The target is a DUF5678 domain-containing protein from Cyanophyceae.

Target sequence: MNTHTPETYIEAMRTALSSGDFNKAQQLSVEALEHYPDNEDIKKCAYILAPAKVTSVKRDDIDRVGWKKSREWISKQRRERHYLNQWVGVRDGELLATGSSLDEVVDQIGDTKDVLLTVIY

Starting minibinder sequence: QDEAEELFENLARQLEILMQNLEFELEEELEEGEDPEEFEKNYRKLKKLQQIKWLINFAKFLFDKGKISKKEFIQDLKEFKSLVSKVVNQ

The two are predicted to dock like this:
């Protein structure tokens, strides 16, 4: 027998998320959708808490050679202890920007296509 | 000029960029097969970022429905931004 209204399902999901029980939150969203398949709020909650799907669509526009050059550049900086504790944005093996936050680096670069963004530890 | 909207949009964008970067790293590490510890570390980071994405989007939903205030929403987003930083730093 269903013991929830749409509102009590949503509150249960909120409580689970607040306690860090992500599996329970997702399970509740699936259960809620089974009982209230036409409720717009429940449909939205279920959409939000849907498990991430592995896409079968390859990113054909990715510069994979450039990505590897960027990884190599970053590895070298880590070995040489350059840019420690800084965010870096690297494209095709070339440093585009550094900053104290991801926001700073993204703002400097603008177009992040094929840009490896990470912190050098 | 709406602080809440700007904070949400920026955080959502940052999260998308970081998750895409990790997905690329995992694909490259899988093809190379050279460092299973780094693969597992990046996989755990991706999973944690996915959970933060749920938190952000659910908080947005609650705010849009009027179940949390703008002040509460902004505070949540700042907390989630801190969580993102912790994930990417280790």
């Amino acid at each position: 027998m269903n013991t929830h209204t749409p509102e009590t399902y949503i509150e249960a999901m909120r409580t689970a998320l607040s306690s860090g029980d992500f599996n329970k939150a997702q399970q509740l969203s699936v259960e809620a959708l089974e009982h209230y398949p036409d409720n717009e709020d429940i449909k939205k909650c279920a959409y939000i808490l849907a498990p991430a799907k592995v896409t079968s669509v390859k990113r054909d526009d990715i510069d994979r050679v450039g990505w590897k050059k960027s990884r190599e550049w970053i590895s070298k900086q880590r070995r040489e202890r350059h840019y420690l504790n800084q965010w870096v944005g690297v494209r095709d093996g070339e440093l585009l920007a550094t900053g104290s936050s991801l926001d700073e680096v993204v703002d400097q670069i603008g177009d992040t296509k094929d840009v490896l963004l990470t912190v050098i530890y | 000029q709406d602080e809440a909207e700007e904070l949400f949009e920026n955080l959502a964008r940052q999260l998308e960029i970081l998750m895409q970067n990790l997905e690329f790293e995992l694909e490259e590490e899988l093809e190379e097969g050279e460092d299973p510890e780094e693969f597992e570390k990046n996989y755990r980071k991706l999973k944690k970022l996915q959970q933060i994405k749920w938190l952000i989007n659910f908080a947005k939903f609650l705010f849009d429905k009027g179940k949390i205030s703008k002040k509460e929403f902004i505070q949540d987003l700042k907390e989630f931004k801190s969580l993102v930083s912790k994930v990417v730093n280790q």

All structures here are generated by a model, and their effects on binding are computed rather than measured.

The first trial combines E28D, K65Q and N89D in the binder, a change predicted to be affinity-neutral. On helix 1, D28 trades contact with the target's K68 and R71 for a salt bridge to R71, while binder E32 loses its own. On helix 2, Q65 reduces a salt bridge with target D41 to a hydrogen bond, and on helix 3, D89 touches target Y121 without the former hydrogen bond. The starting sequence remains the working design.

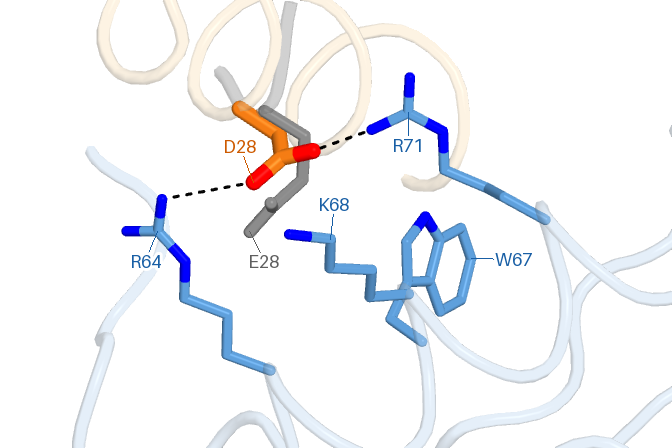
E28D near target R64, W67, K68 and R71, with the old side chain gray, the new one orange and target residues blue. These views use one predicted model apiece and draw its polar contacts as dashes; only those that persist from model to model count as bonds in the text.

With Q51E in helix 2, the binder is expected to match the working design. Glutamate rests against the target's F22 as the similarly shaped glutamine does, so the added charge seems to matter little.

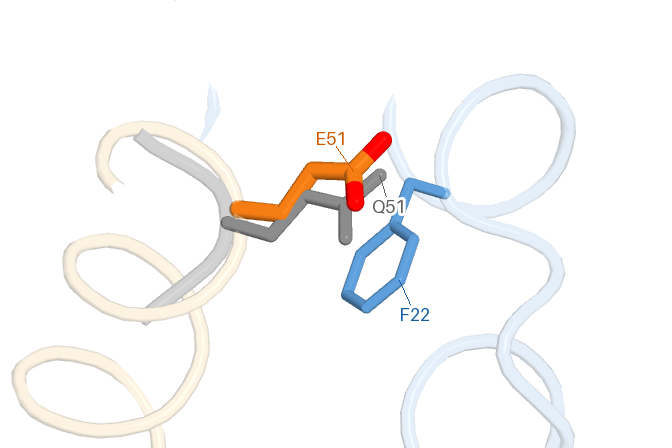
Q51E beside target F22.

The W54Y variant, also in helix 2, is computed to be inconsequential. Tryptophan lies against the target's F22, Q26, L49 and A50 and hydrogen-bonds to the backbone of I48 and A50. Tyrosine keeps most of this contact and bonds to Q26 and the A50 backbone, suggesting that either aromatic ring with a polar group can serve.

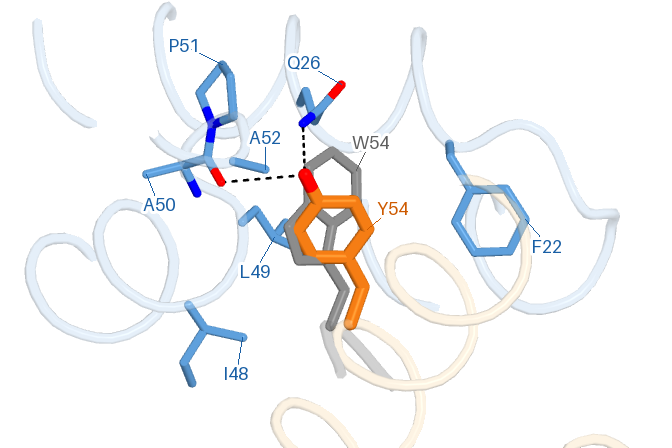
W54Y among target F22, Q26, I48, L49 and A50.

The model suggests that F58G severely hinders recognition of the target. From helix 2, the phenylalanine reaches into a largely hydrophobic patch formed by the target's M13, R14, L17, C45 and L49. The variant cannot be placed reliably on the target, plausibly because glycine leaves this patch uncovered and also destabilizes helices.

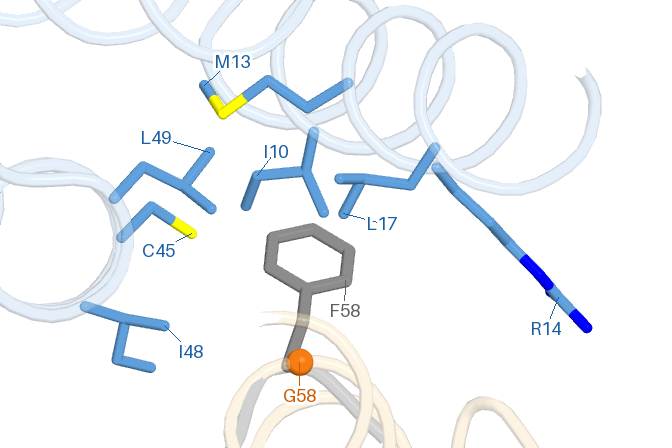
F58G, laid onto the earlier design's pose, facing target M13, R14, L17, C45 and L49.

Between the working design and the S85K variant, neither is predicted to be the better binder. Serine and lysine alike make no lasting contact with the target from this helix 3 position.

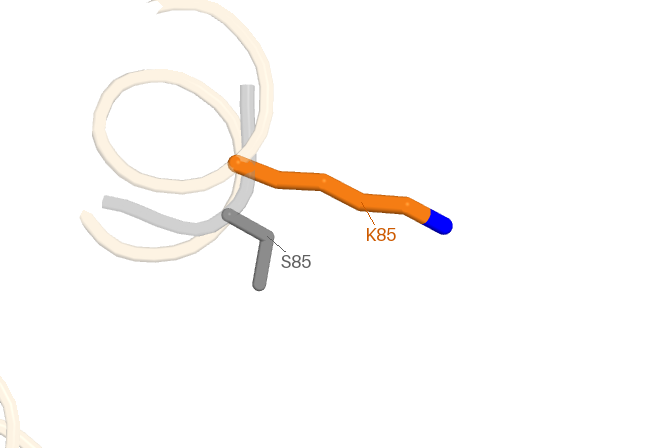
S85K, with no target residue close enough to be drawn.

Together, L55A, F58M and I68V are predicted to reduce affinity. Alanine at 55 gives up the leucine's hydrophobic contact with target L17 and F22, while M58 reaches M13, L17 and C45 but no longer R14 or L49. Loop position 68 only grazes target R14 in either form. Thinner coverage of the hydrophobic patch is a likely cause, although this trial cannot apportion the loss.

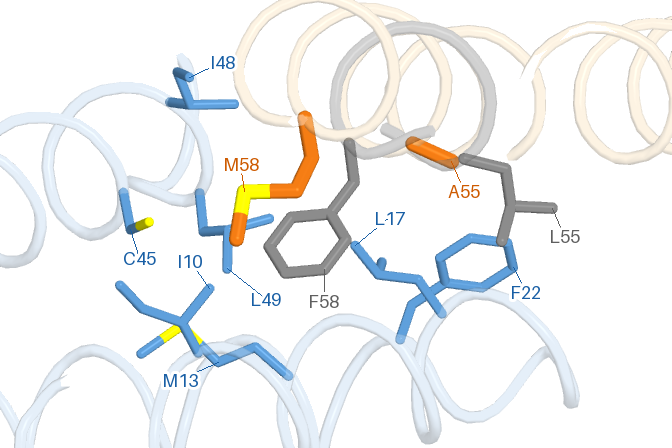
F58M and L55A near target M13, L17, F22, C45 and L49.

With F24I in helix 1, the modelled binder outbinds the working design. Isoleucine meets the same target residues as phenylalanine, I62 and W67, so its own contacts do not explain the gain. Elsewhere, binder R13 and E31 gain salt bridges to target D103 and K58, perhaps because the smaller side chain lets the helix settle differently. This variant becomes the working design.

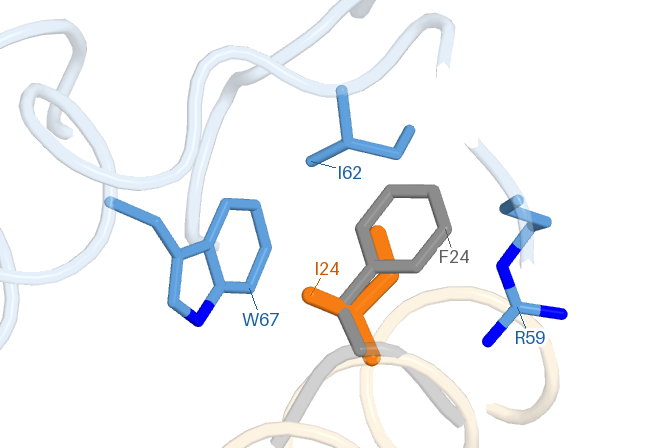
F24I beside target R59, I62 and W67.

The computed effect of E72I, in helix 3, is negligible. The replacement removes a salt bridge to the target's R14 and forms no stable contact in its place, which suggests that this ion pair contributes little.

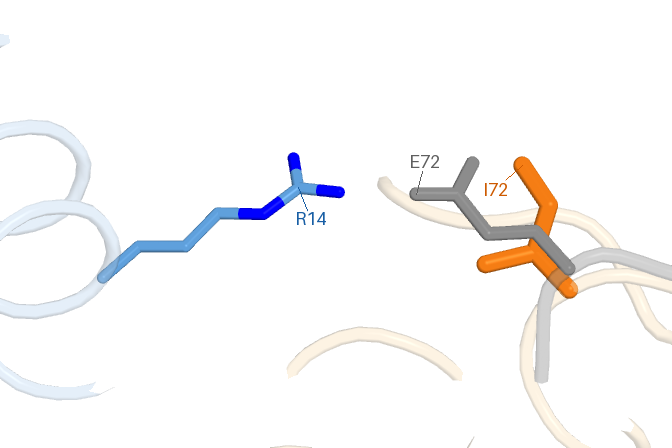
E72I near target R14.

According to the model, L62Q does not appreciably affect recognition. The helix 2 leucine leans on the target's R14, whereas glutamine only brushes I10 and R14. This position on the rim of the hydrophobic patch apparently tolerates a neutral polar residue.

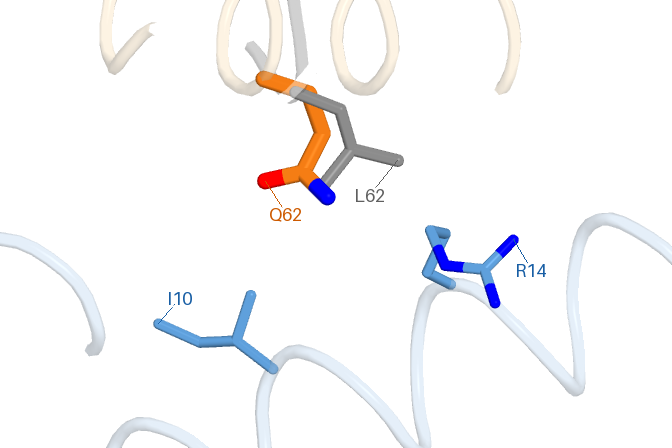
L62Q near target I10 and R14.

Neither the working design nor the N21E variant emerges as the stronger predicted binder. On helix 1, glutamate preserves the asparagine's contact with target W67 and its hydrogen bond to the L117 backbone. It also reaches target L116, which may offset contacts lost by binder R13, I17 and E25.

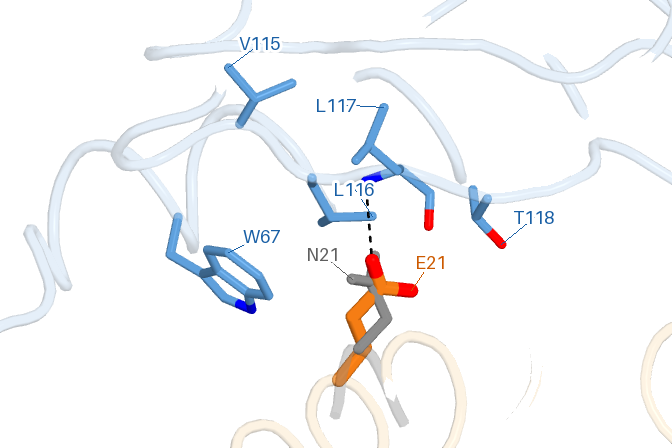
N21E beside target W67, L116 and L117.

On its own, F58M is an affinity-neutral replacement in the model. Methionine leaves the target's M13 and R14 but holds L17, C45 and L49 and adds I48. Given the glycine result, the site seems to need hydrophobic bulk more than an aromatic ring. This also casts suspicion on L55A in the earlier combination, though it was never tried alone and the background now includes I24.

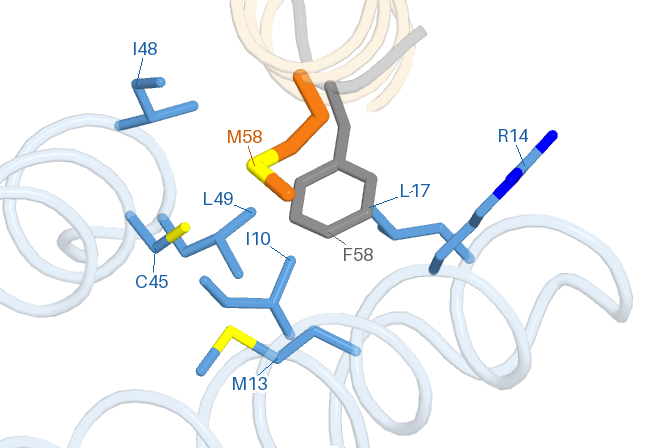
F58M among target M13, R14, L17, C45, I48 and L49.

With E29M in helix 1, predicted binding stays level with the working design. Both side chains make only glancing contact with the target's R71, and a new salt bridge from binder E34 to that arginine brings no evident benefit.

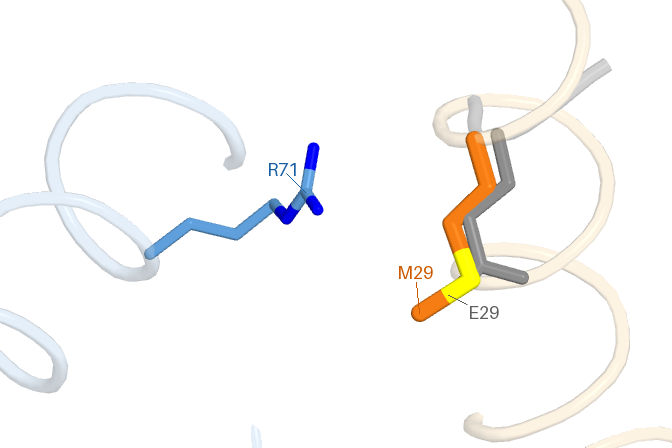
E29M near target R71.

The combination of F61Y, L62R and E72I is computed to be detrimental. On helix 2, Y61 keeps the phenylalanine's contacts with target D41, K44, C45 and I48 and adds a hydrogen bond to D41, but loses I10. R62 places a positive charge beside target R14 just as I72 withdraws a negative one. Since E72I alone is tolerated, repulsion at 62 or a poorer fit at 61 may be responsible, but the two are not separated.

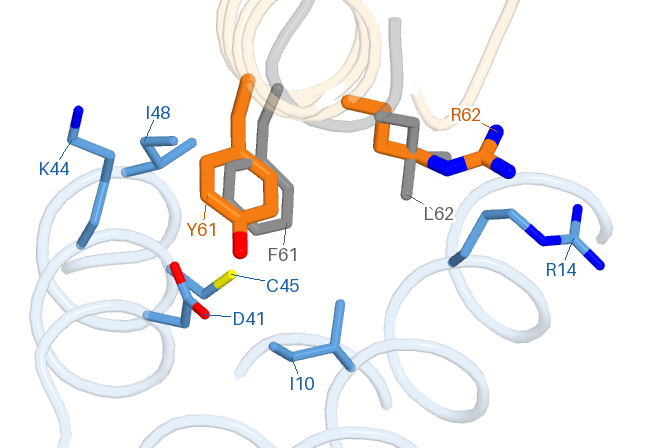
F61Y and L62R near target I10, R14, D41, K44, C45 and I48.

The model suggests that E25D, W54Y and N89S together leave recognition about the same. On helix 1, the shorter D25 retains the hydrogen bond to target W67 and the salt bridge to R71. Y54 again covers the target's F22, Q26 and L49, while S89 touches Y121 without hydrogen-bonding to it. The main interactions survive, and the working design is unchanged.

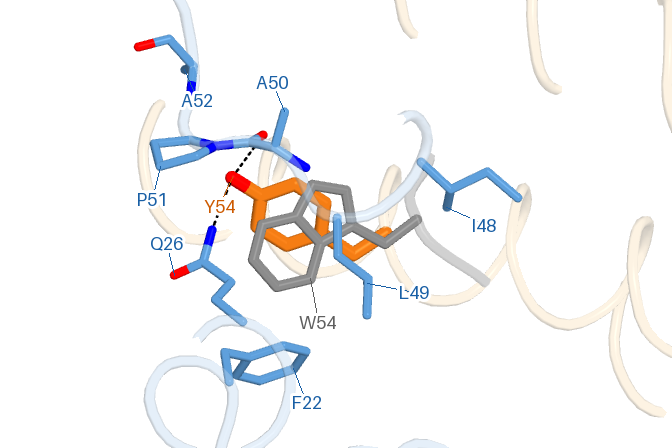
W54Y among target F22, Q26, L49, A50 and A52.

Of the working design and a variant carrying Q14E, E25D and E28I, the better predicted binder is the variant. All three lie on helix 1. Position 14 leaves the target's L102 and D103 to contact W87 and hydrogen-bond to Y121, and D25 keeps its bonds to W67 and R71. I28 exchanges a salt bridge with target R64 for nonpolar contact with R64 and W67, while binder E31 takes up the ion pair. Fuller coverage of W67 and the new bond to Y121 are both plausible contributors, but neither is isolated. All three replacements enter the working design.

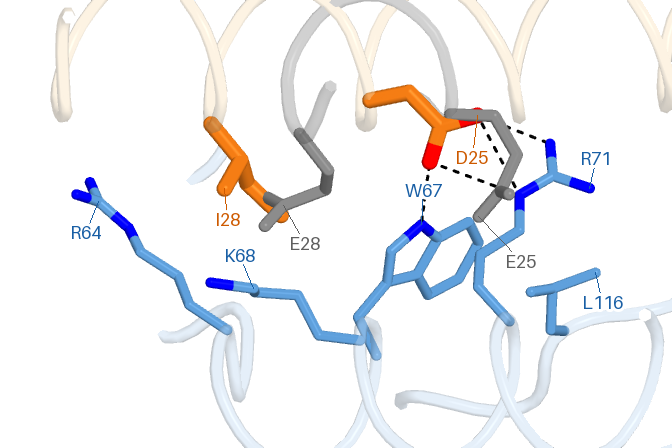
E25D and E28I near target R64, W67, K68 and R71.

Combining Q50R, F58D and F61L in helix 2 is predicted to reduce affinity sharply. R50 moves from target A52 to hydrogen-bond with the backbone of I48, L49 and A50. D58 forms a salt bridge with target R14 but abandons the hydrophobic patch, L61 retains only D41, and binder W54 loses target F22 and Q26. The new polar bonds probably cannot repay so much lost nonpolar contact, though no single replacement can be blamed.

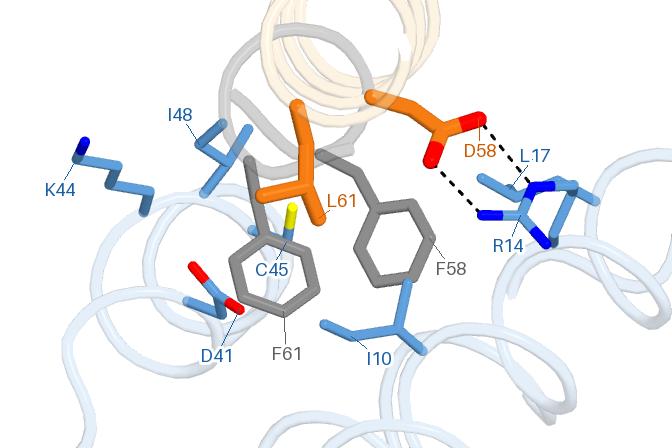
F58D and F61L near target I10, R14, L17, D41, C45 and I48.

The best design overall carries Q14E, F24I, E25D and E28I. It is predicted to bind far better than the starting sequence, with a confidently modelled interface.

Final sequence: QDEAEELFENLARELEILMQNLEIDLEIELEEGEDPEEFEKNYRKLKKLQQIKWLINFAKFLFDKGKISKKEFIQDLKEFKSLVSKVVNQ

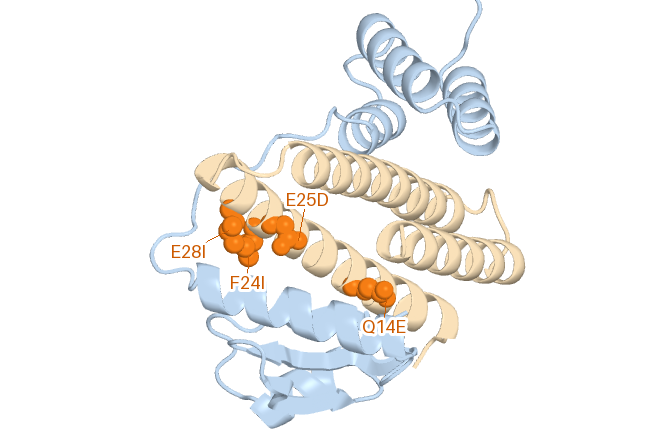
The final complex, with the target pale blue, the binder pale orange and side chains that differ from the start as orange spheres.

The predictions favor a binder that covers two regions of this target. On helix 2, position 58 needs a large hydrophobic side chain, phenylalanine or methionine, against the target's L17, C45 and L49. Position 54 accepts tryptophan or tyrosine, and L55 and F61 are best retained, although the evidence for both comes from combined replacements. On helix 1, the predictions favor isoleucine at 24 against target I62 and W67 and, as a set, isoleucine at 28, aspartate at 25 toward R71 and glutamate at 14 toward Y121. Position 21 can reach the target's L117 backbone with asparagine or glutamate, and positions 29, 51, 72 and 85 tolerate the replacements tried. The changes to avoid are glycine at 58 and, less certainly, a charge at 58, smaller side chains at 55 and 61, and a positive charge at 62 beside the target's R14.